A glutamate stands out among the leucines at this site on ThiS, a thiamine biosynthesis protein from Pseudomonadota, offering a negative charge beside a hydrophobic patch.

Target sequence: MITLTLNGEELQLEDNTNIVQLLQKLNLENKRLAVEINQQIVSRSDFNHHILQNQDKVEIVQAIGGGCNNQKY

Starting nanobody (VHH): QVKLEESGGGLVQAGRSLRLSCAASEHLSSLLVMGWFRQAPGKERESVAVIARIVGSISYADSVKGRFTISRDNAKKTLYLQMNSLKPEDTAVYYCAARPINLLDGTSWGQGTQVTVSS

The two are predicted to dock like this:
Amino acid sequence: MITLTLNGEELQLEDNTNIVQLLQKLNLENKRLAVEINQQIVSRSDFNHHILQNQDKVEIVQAIGGGCNNQKY
Amino acid sequence: QVKLEESGGGLVQAGRSLRLSCAASEHLSSLLVMGWFRQAPGKERESVAVIARIVGSISYADSVKGRFTISRDNAKKTLYLQMNSLKPEDTAVYYCAARPINLLDGTSWGQGTQVTVSS
């Protein structure tokens, strides 16, 4: 079991959970989004092998309605 | 573990509307993900409408976009599905589901409510 902060809320999940698995549990696996862990952006190509750690600070931002270069979605 | 109880199902004619309710035993702020799923006979259960509360996201199945609306009333601990312009293909058992903040507990499911849409 690990405890992490997601968008300011504490949550608990199994050890050895990668970012893809977290997004699946949140029903976000098919959404356009950015993931930041401990203030560092994680590339989407790394999601399936990035293992979340205890006390990680995770920020997820979803772009609803598509993005433009003004980031207003 | 949160308990979920659906209501509002029934037999309706195509083109009409129906509103489903899901009463939760806990405040909705304790849930990270909540939504509606459905299962037609002989088919796999599919998502219909889901709120990912932690990021403020709502997702709809393509087959219901523009016709169904998910909403919630935090004071009543209730999740709703407004189903407009119903079609026979919407006939299914509809389930309320939620994932709490403690993801180790897994998904909680209601018992289901039957919706039957006749032509």

All structures and binding outcomes here were computational predictions, and none was measured. Numbering runs sequentially along each chain, without an antibody scheme.

Initially, the nanobody's CDR2 loop met that glutamate, target Glu9, while CDR1 covered target Leu26 and CDR3 lay along the strand around target Gln12. Each round mutated the parent sequence, meaning the best nanobody so far.

## Round 1: Arg53→Asn/Ser59→Gly

Arg53 formed a salt bridge with target Glu9, and Ser59 hydrogen-bonded to target Lys31. Replacing them was predicted to be unfavorable for binding. No reliable pose emerged, perhaps because two polar anchors were removed together.

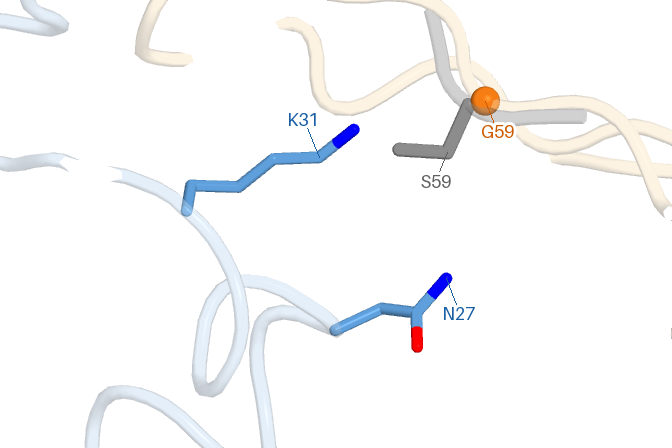
Ser59→Gly near target Asn27 and Lys31, with the old side chain gray, the new one orange and target residues blue. The close-ups each come from a single predicted structure, whose polar contacts are dashed; only those that persist from model to model count as bonds in the text.

## Round 2: Val33→Ile/Ile54→Arg

Val33 touched target Leu26; Ile54 rested against target Leu6 and Glu9, with a backbone hydrogen bond to Asn7. Carrying these mutations, the binder was expected to attach far less firmly. It could not be placed with confidence, and a charge beside target Leu6 may have been costly.

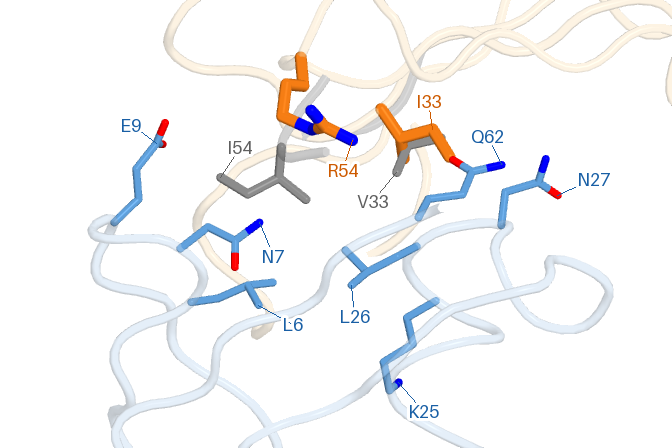
Val33→Ile/Ile54→Arg overlaid on the parent's pose, near target Leu6, Glu9 and Leu26.

## Round 3: Ser57→Gly/Ile58→Arg

Ser57 hydrogen-bonded to target Gln62, while Ile58 grazed target Lys31. My read of the prediction was a probable loss in affinity. The pose was uncertain, but glycine may have loosened CDR2, or arginine repelled the lysine.

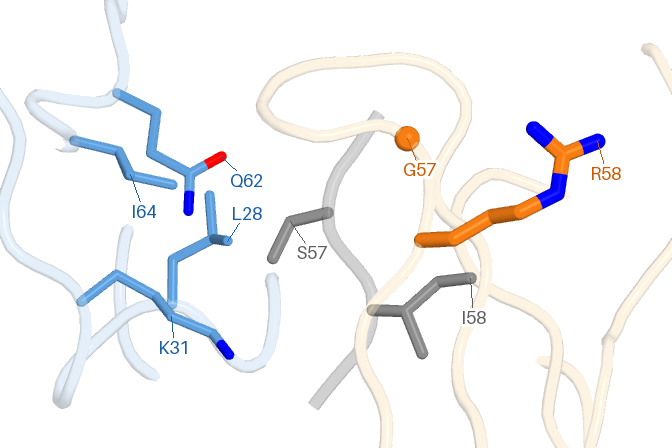
Ser57→Gly/Ile58→Arg near target Lys31 and Gln62.

## Round 4: Ile101→Tyr/Leu103→Lys

Both original residues touched target Leu11. Leu103 also met target Leu13 and Lys25 and paired backbones with Gln12. The mutations were computed to be unfavorable, and no dependable pose resulted. Lysine plausibly suited neither the target's leucines nor its nearby positive charge.

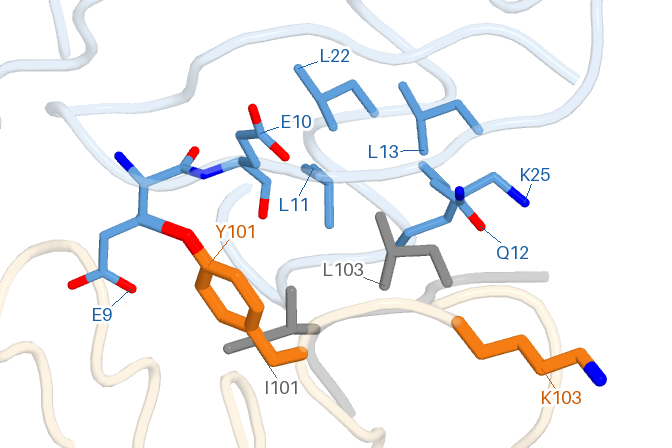
Ile101→Tyr/Leu103→Lys near target Leu11, Leu13 and Lys25.

## Round 5: Gly56→Ala/Ile101→Met

Gly56 had no consistent partner, and Ile101 leaned on target Leu11. The mutant was predicted to attach more firmly and became the parent sequence.

Met101 reached target Glu9 as well as Leu11 and paired backbones with Gln12, while Ala56 brushed target Gln62. Binder Asn102 also engaged target Gln12, and binder Ile58 gained a backbone hydrogen bond to target Lys31. Flexible, unbranched methionine may have let CDR3 settle against the strand, although alanine could share the credit.

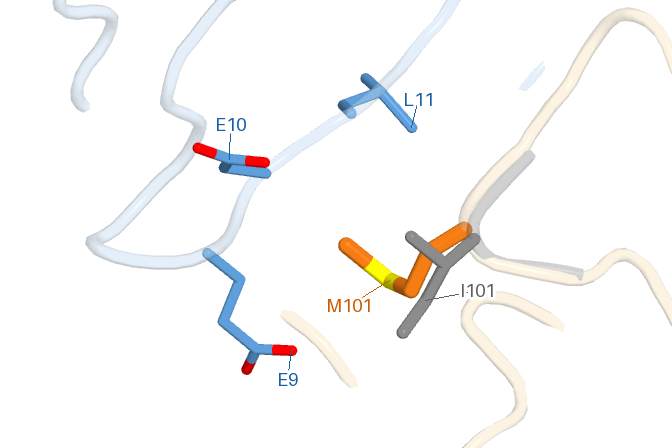
Ile101→Met near target Glu9, Glu10 and Leu11.

## Round 6: Leu31→Phe/Ile54→Val

Leu31 made no lasting contact, whereas Ile54 lay against target Leu6, Asn7 and Glu9. I read the prediction as a probable loss in affinity.

Phe31 remained unengaged. Val54 kept target Leu6 but traded Asn7 and Glu9 for Leu26, Leu28 and Ile60, and the backbone bonds of binder Ile58 and Met101 disappeared. The shorter side chain may have shifted the loop at the expense of hydrogen bonding.

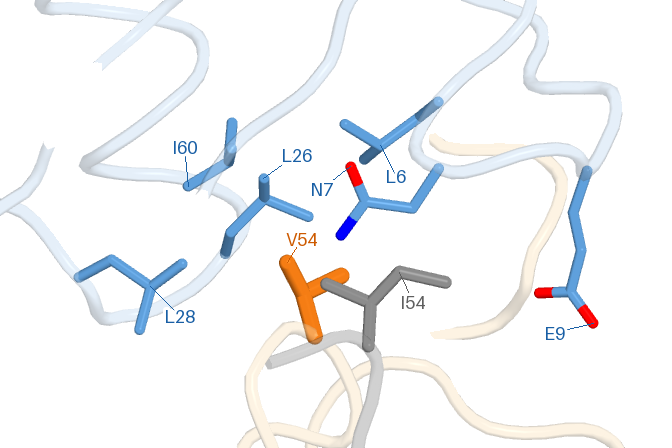
Ile54→Val near target Leu6, Leu26, Leu28 and Ile60.

## Round 7: Ile54→Tyr/Arg99→Trp

Ile54 sat beside target Leu6, Asn7 and Glu9, and Arg99 hydrogen-bonded to the backbone of target Lys25. This pair was modelled as strongly unfavorable. No trustworthy pose remained, possibly because the bulky rings crowded the interface.

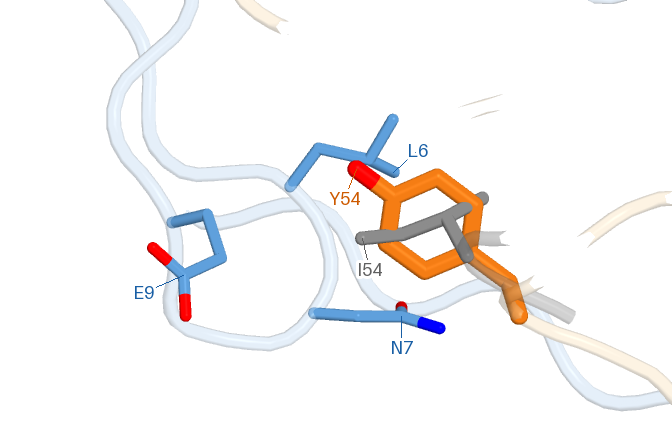
Ile54→Tyr near target Leu6, Asn7 and Glu9.

## Round 8: Arg53→Ser/Leu103→Ile

Arg53 paired with target Glu9, and Leu103 nestled among target Leu11, Leu13 and Lys25. The mutant was expected to attach much less firmly, and its placement was unresolved. Serine cannot form the salt bridge, and isoleucine's branch near the backbone may have fitted poorly.

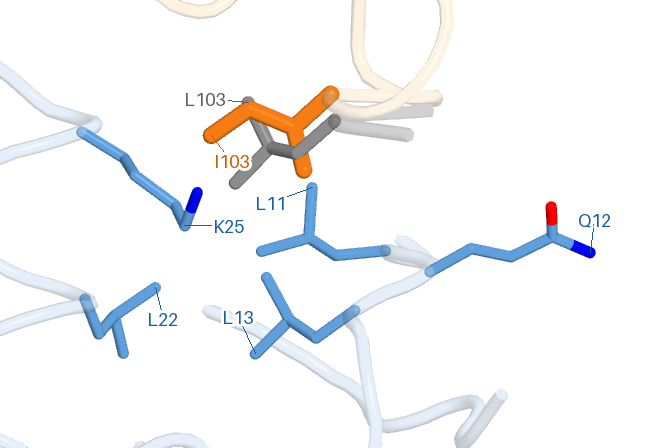
Leu103→Ile near target Leu11, Leu13 and Lys25.

## Round 9: Val55→Tyr/Arg99→Glu

Val55 contacted target Leu28 and Ile60, while Arg99 held the backbone of target Lys25. The prediction pointed to a probable large loss in affinity, with no convincing pose. Tyrosine may have been too big, and glutamate cannot donate a hydrogen bond to a backbone carbonyl.

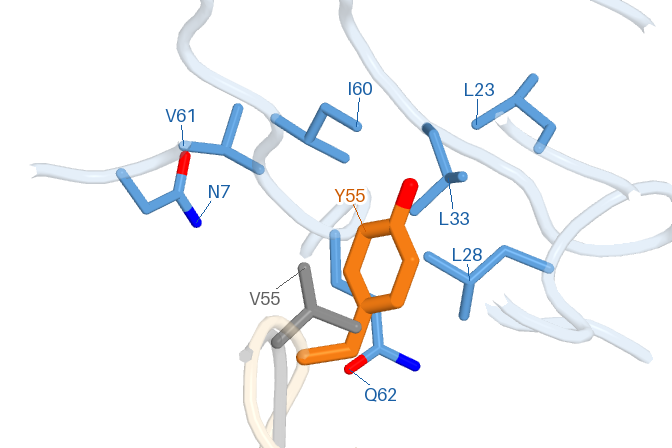
Val55→Tyr overlaid on the parent's pose, near target Leu28 and Ile60.

## Round 10: Arg53→Lys/Leu104→Phe

Arg53 bridged to target Glu9, and Leu104 covered target Met1, Leu13 and Glu14. These mutations were predicted to be unfavorable and left the pose in doubt. Charge and hydrophobic character were preserved, suggesting that reach or shape mattered at one or both positions.

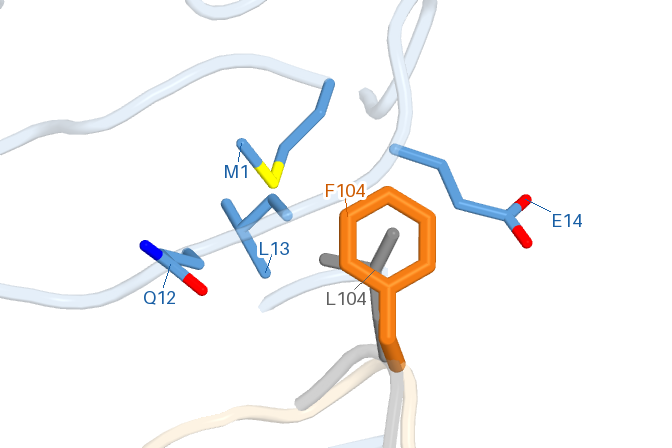
Leu104→Phe near target Met1, Leu13 and Glu14.

## Round 11: Leu32→Ile/Asp105→Ser

Leu32 touched target Leu26, while Asp105 had no stable partner. With both mutations, the binder was predicted to attach more firmly, and it became the parent sequence. Ile32 spanned target Leu11 and Leu26, which may have improved hydrophobic packing. Ser105 stayed free, so contacts could not explain any contribution from it.

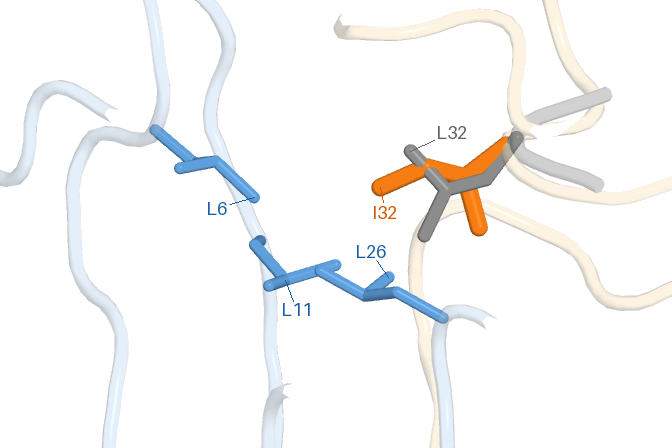
Leu32→Ile near target Leu6, Leu11 and Leu26.

## Round 12: Ala52→Thr/Ile58→Tyr

Ala52 rested on target Leu28, and Ile58 by now only skimmed target Lys31. My read of the prediction was a probable gain in affinity, and both mutations were carried forward.

Thr52 packed against target Leu26 and Leu28 and hydrogen-bonded to the Leu26 backbone. Tyr58 made a backbone hydrogen bond to target Lys31, although binder Ile32 lost target Leu11. Threonine carries both a methyl and a hydroxyl, which plausibly suited a greasy surface with an accessible backbone, but its effect was not isolated.

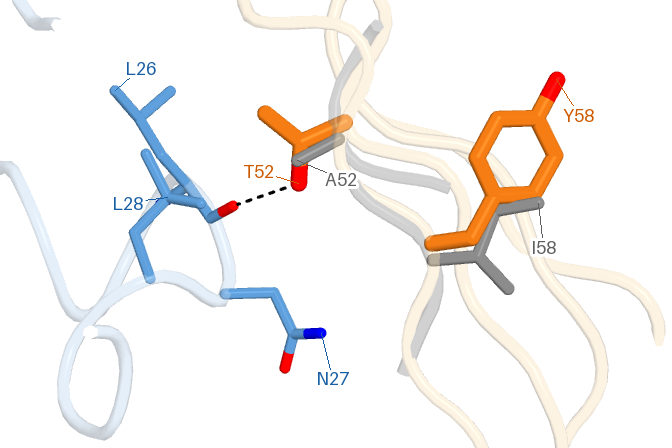
Ala52→Thr/Ile58→Tyr with target Leu26, Asn27 and Leu28.

## Round 13: Val50→Ile/Asn102→Thr

Val50 touched target Asn27, and Asn102 both packed against and hydrogen-bonded to target Gln12. The pair was computed to be unfavorable.

Ile50 kept its partner, while Thr102 retained only the hydrogen bond. Binder Leu103 lost target Leu13, and binder Arg99 approached the like-charged target Lys25. These costs may have outweighed Ile32 regaining target Leu11.

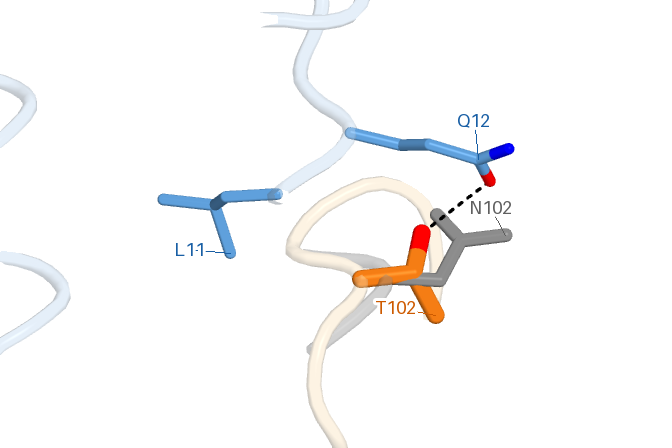
Asn102→Thr near target Leu11 and Gln12.

## Round 14: Ile54→Arg/Leu103→Ser

Ile54 adjoined target Leu6, Asn7 and Glu9; Leu103 adjoined target Leu11, Leu13 and Lys25. The mutant was expected to attach far less firmly. It found no clear pose, probably because two hydrophobic anchors had turned polar.

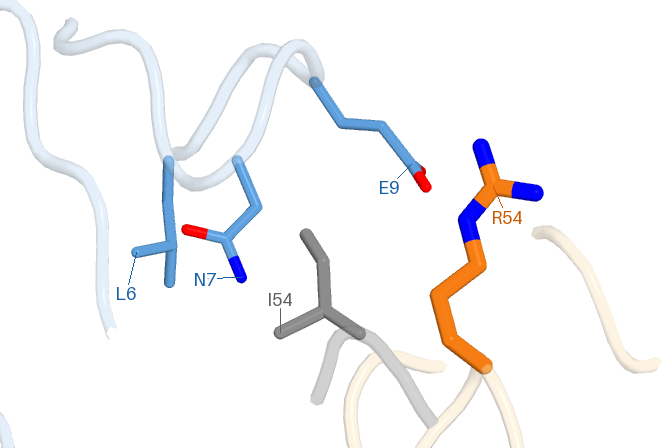
Ile54→Arg overlaid on the parent's pose, near target Leu6, Asn7 and Glu9.

## Round 15: Met101→Tyr/Asn102→Ser

Met101 lay on target Glu9 and Leu11, and both binder residues hydrogen-bonded to target Gln12. I read the prediction as a probable large loss in affinity.

Those contacts survived, and Tyr101 even added a hydrogen bond to target Glu9. Only the packing of binder Leu104 on target Gln12 vanished, so the contacts did not explain so large a drop.

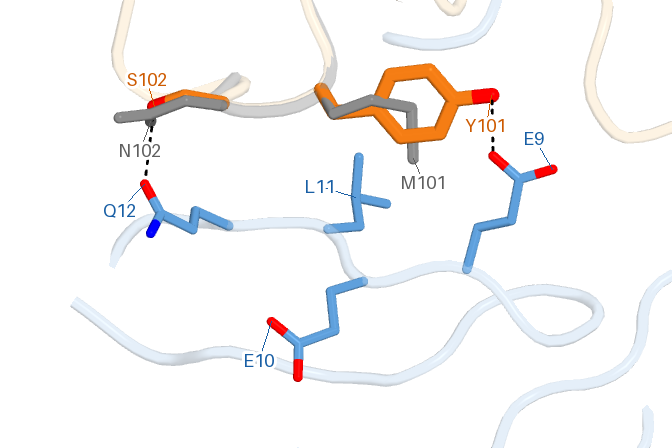
Met101→Tyr/Asn102→Ser near target Glu9, Leu11 and Gln12.

## Round 16: Ser59→Pro/Leu103→Val

Ser59 bonded to target Lys31, and Leu103 sat against target Leu11, Leu13 and Lys25. The mutations were modelled as strongly unfavorable, without a credible pose. Proline may have distorted the backbone besides removing a hydroxyl, and valine may have fallen short of the leucines.

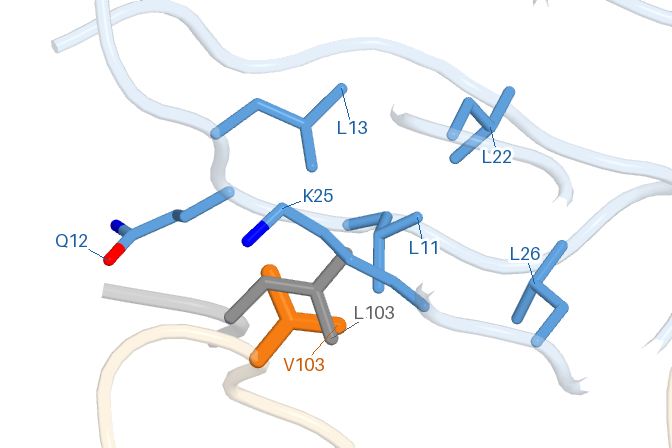
Leu103→Val near target Leu11, Leu13 and Lys25.

## Round 17: Ile54→Leu/Arg99→Lys

Ile54 contacted target Leu6, Asn7 and Glu9, while Arg99 leaned on target Lys25 and bonded to its backbone. The mutant was predicted to attach more firmly and became the parent sequence.

Both new residues kept the hydrogen bonds, though packing on target Asn7 and Lys25 was lost. Binder Val55 and Ala56 gained backbone hydrogen bonds to target Gln62. Leucine may have let CDR2 settle while preserving hydrophobic bulk, but lysine's share could not be separated.

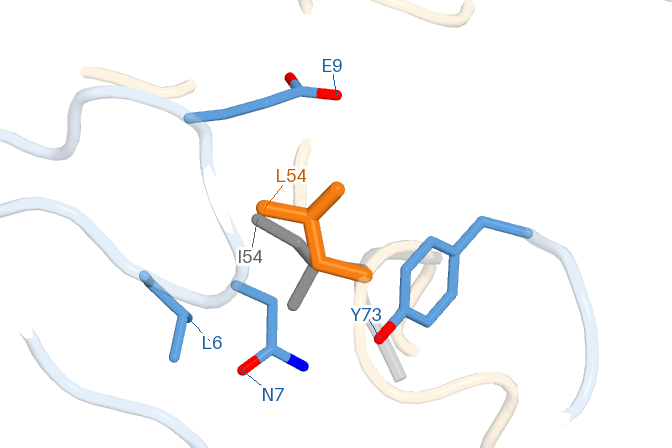
Ile54→Leu near target Leu6, Asn7, Glu9 and Tyr73.

## What the predictions favored

The best design emerged from round 17 and also carried the mutations of rounds 5, 11 and 12. Its predicted binding was far better than that of the starting nanobody.

Final sequence: QVKLEESGGGLVQAGRSLRLSCAASEHLSSLIVMGWFRQAPGKERESVAVITRLVASYSYADSVKGRFTISRDNAKKTLYLQMNSLKPEDTAVYYCAAKPMNLLSGTSWGQGTQVTVSS

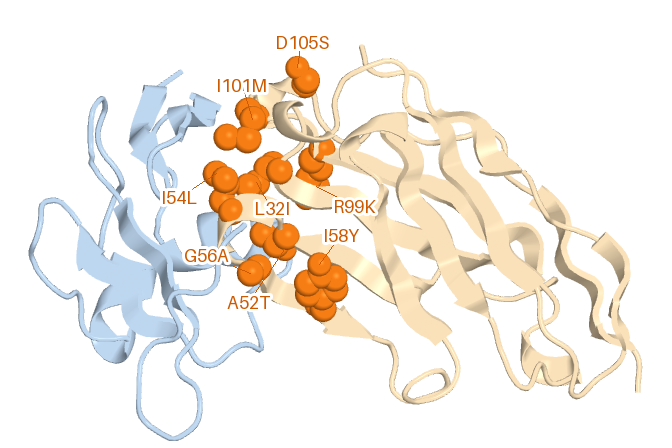
The final complex, with the target pale blue, the binder pale orange and side chains that differ from the start as orange spheres.

Because mutations always came in pairs, preferences at single positions remain inferences. The predictions favored closely fitted aliphatic side chains on the binder: Ile32 and Val33 over target Leu26, Leu54 against target Leu6, Val55 against target Leu28 and Ile60, and Met101, Leu103 and Leu104 along target Leu11 to Leu13.

Around that core, they favored binder Arg53 for target Glu9, small hydroxyl residues at 52 and 59, a positively charged hydrogen-bond donor at 99, and Asn102 for target Gln12. Backbone hydrogen bonds tied CDR2 to target Asn7, Lys31 and Gln62, and CDR3 to target Gln12.

The predictions argued against charge at binder positions 54 and 103, and against aromatic rings at 54, 55, 99, 101 and 104, although tyrosine was accommodated at 58. Every variant that replaced Arg53 or Leu103, even conservatively, was predicted to bind less well.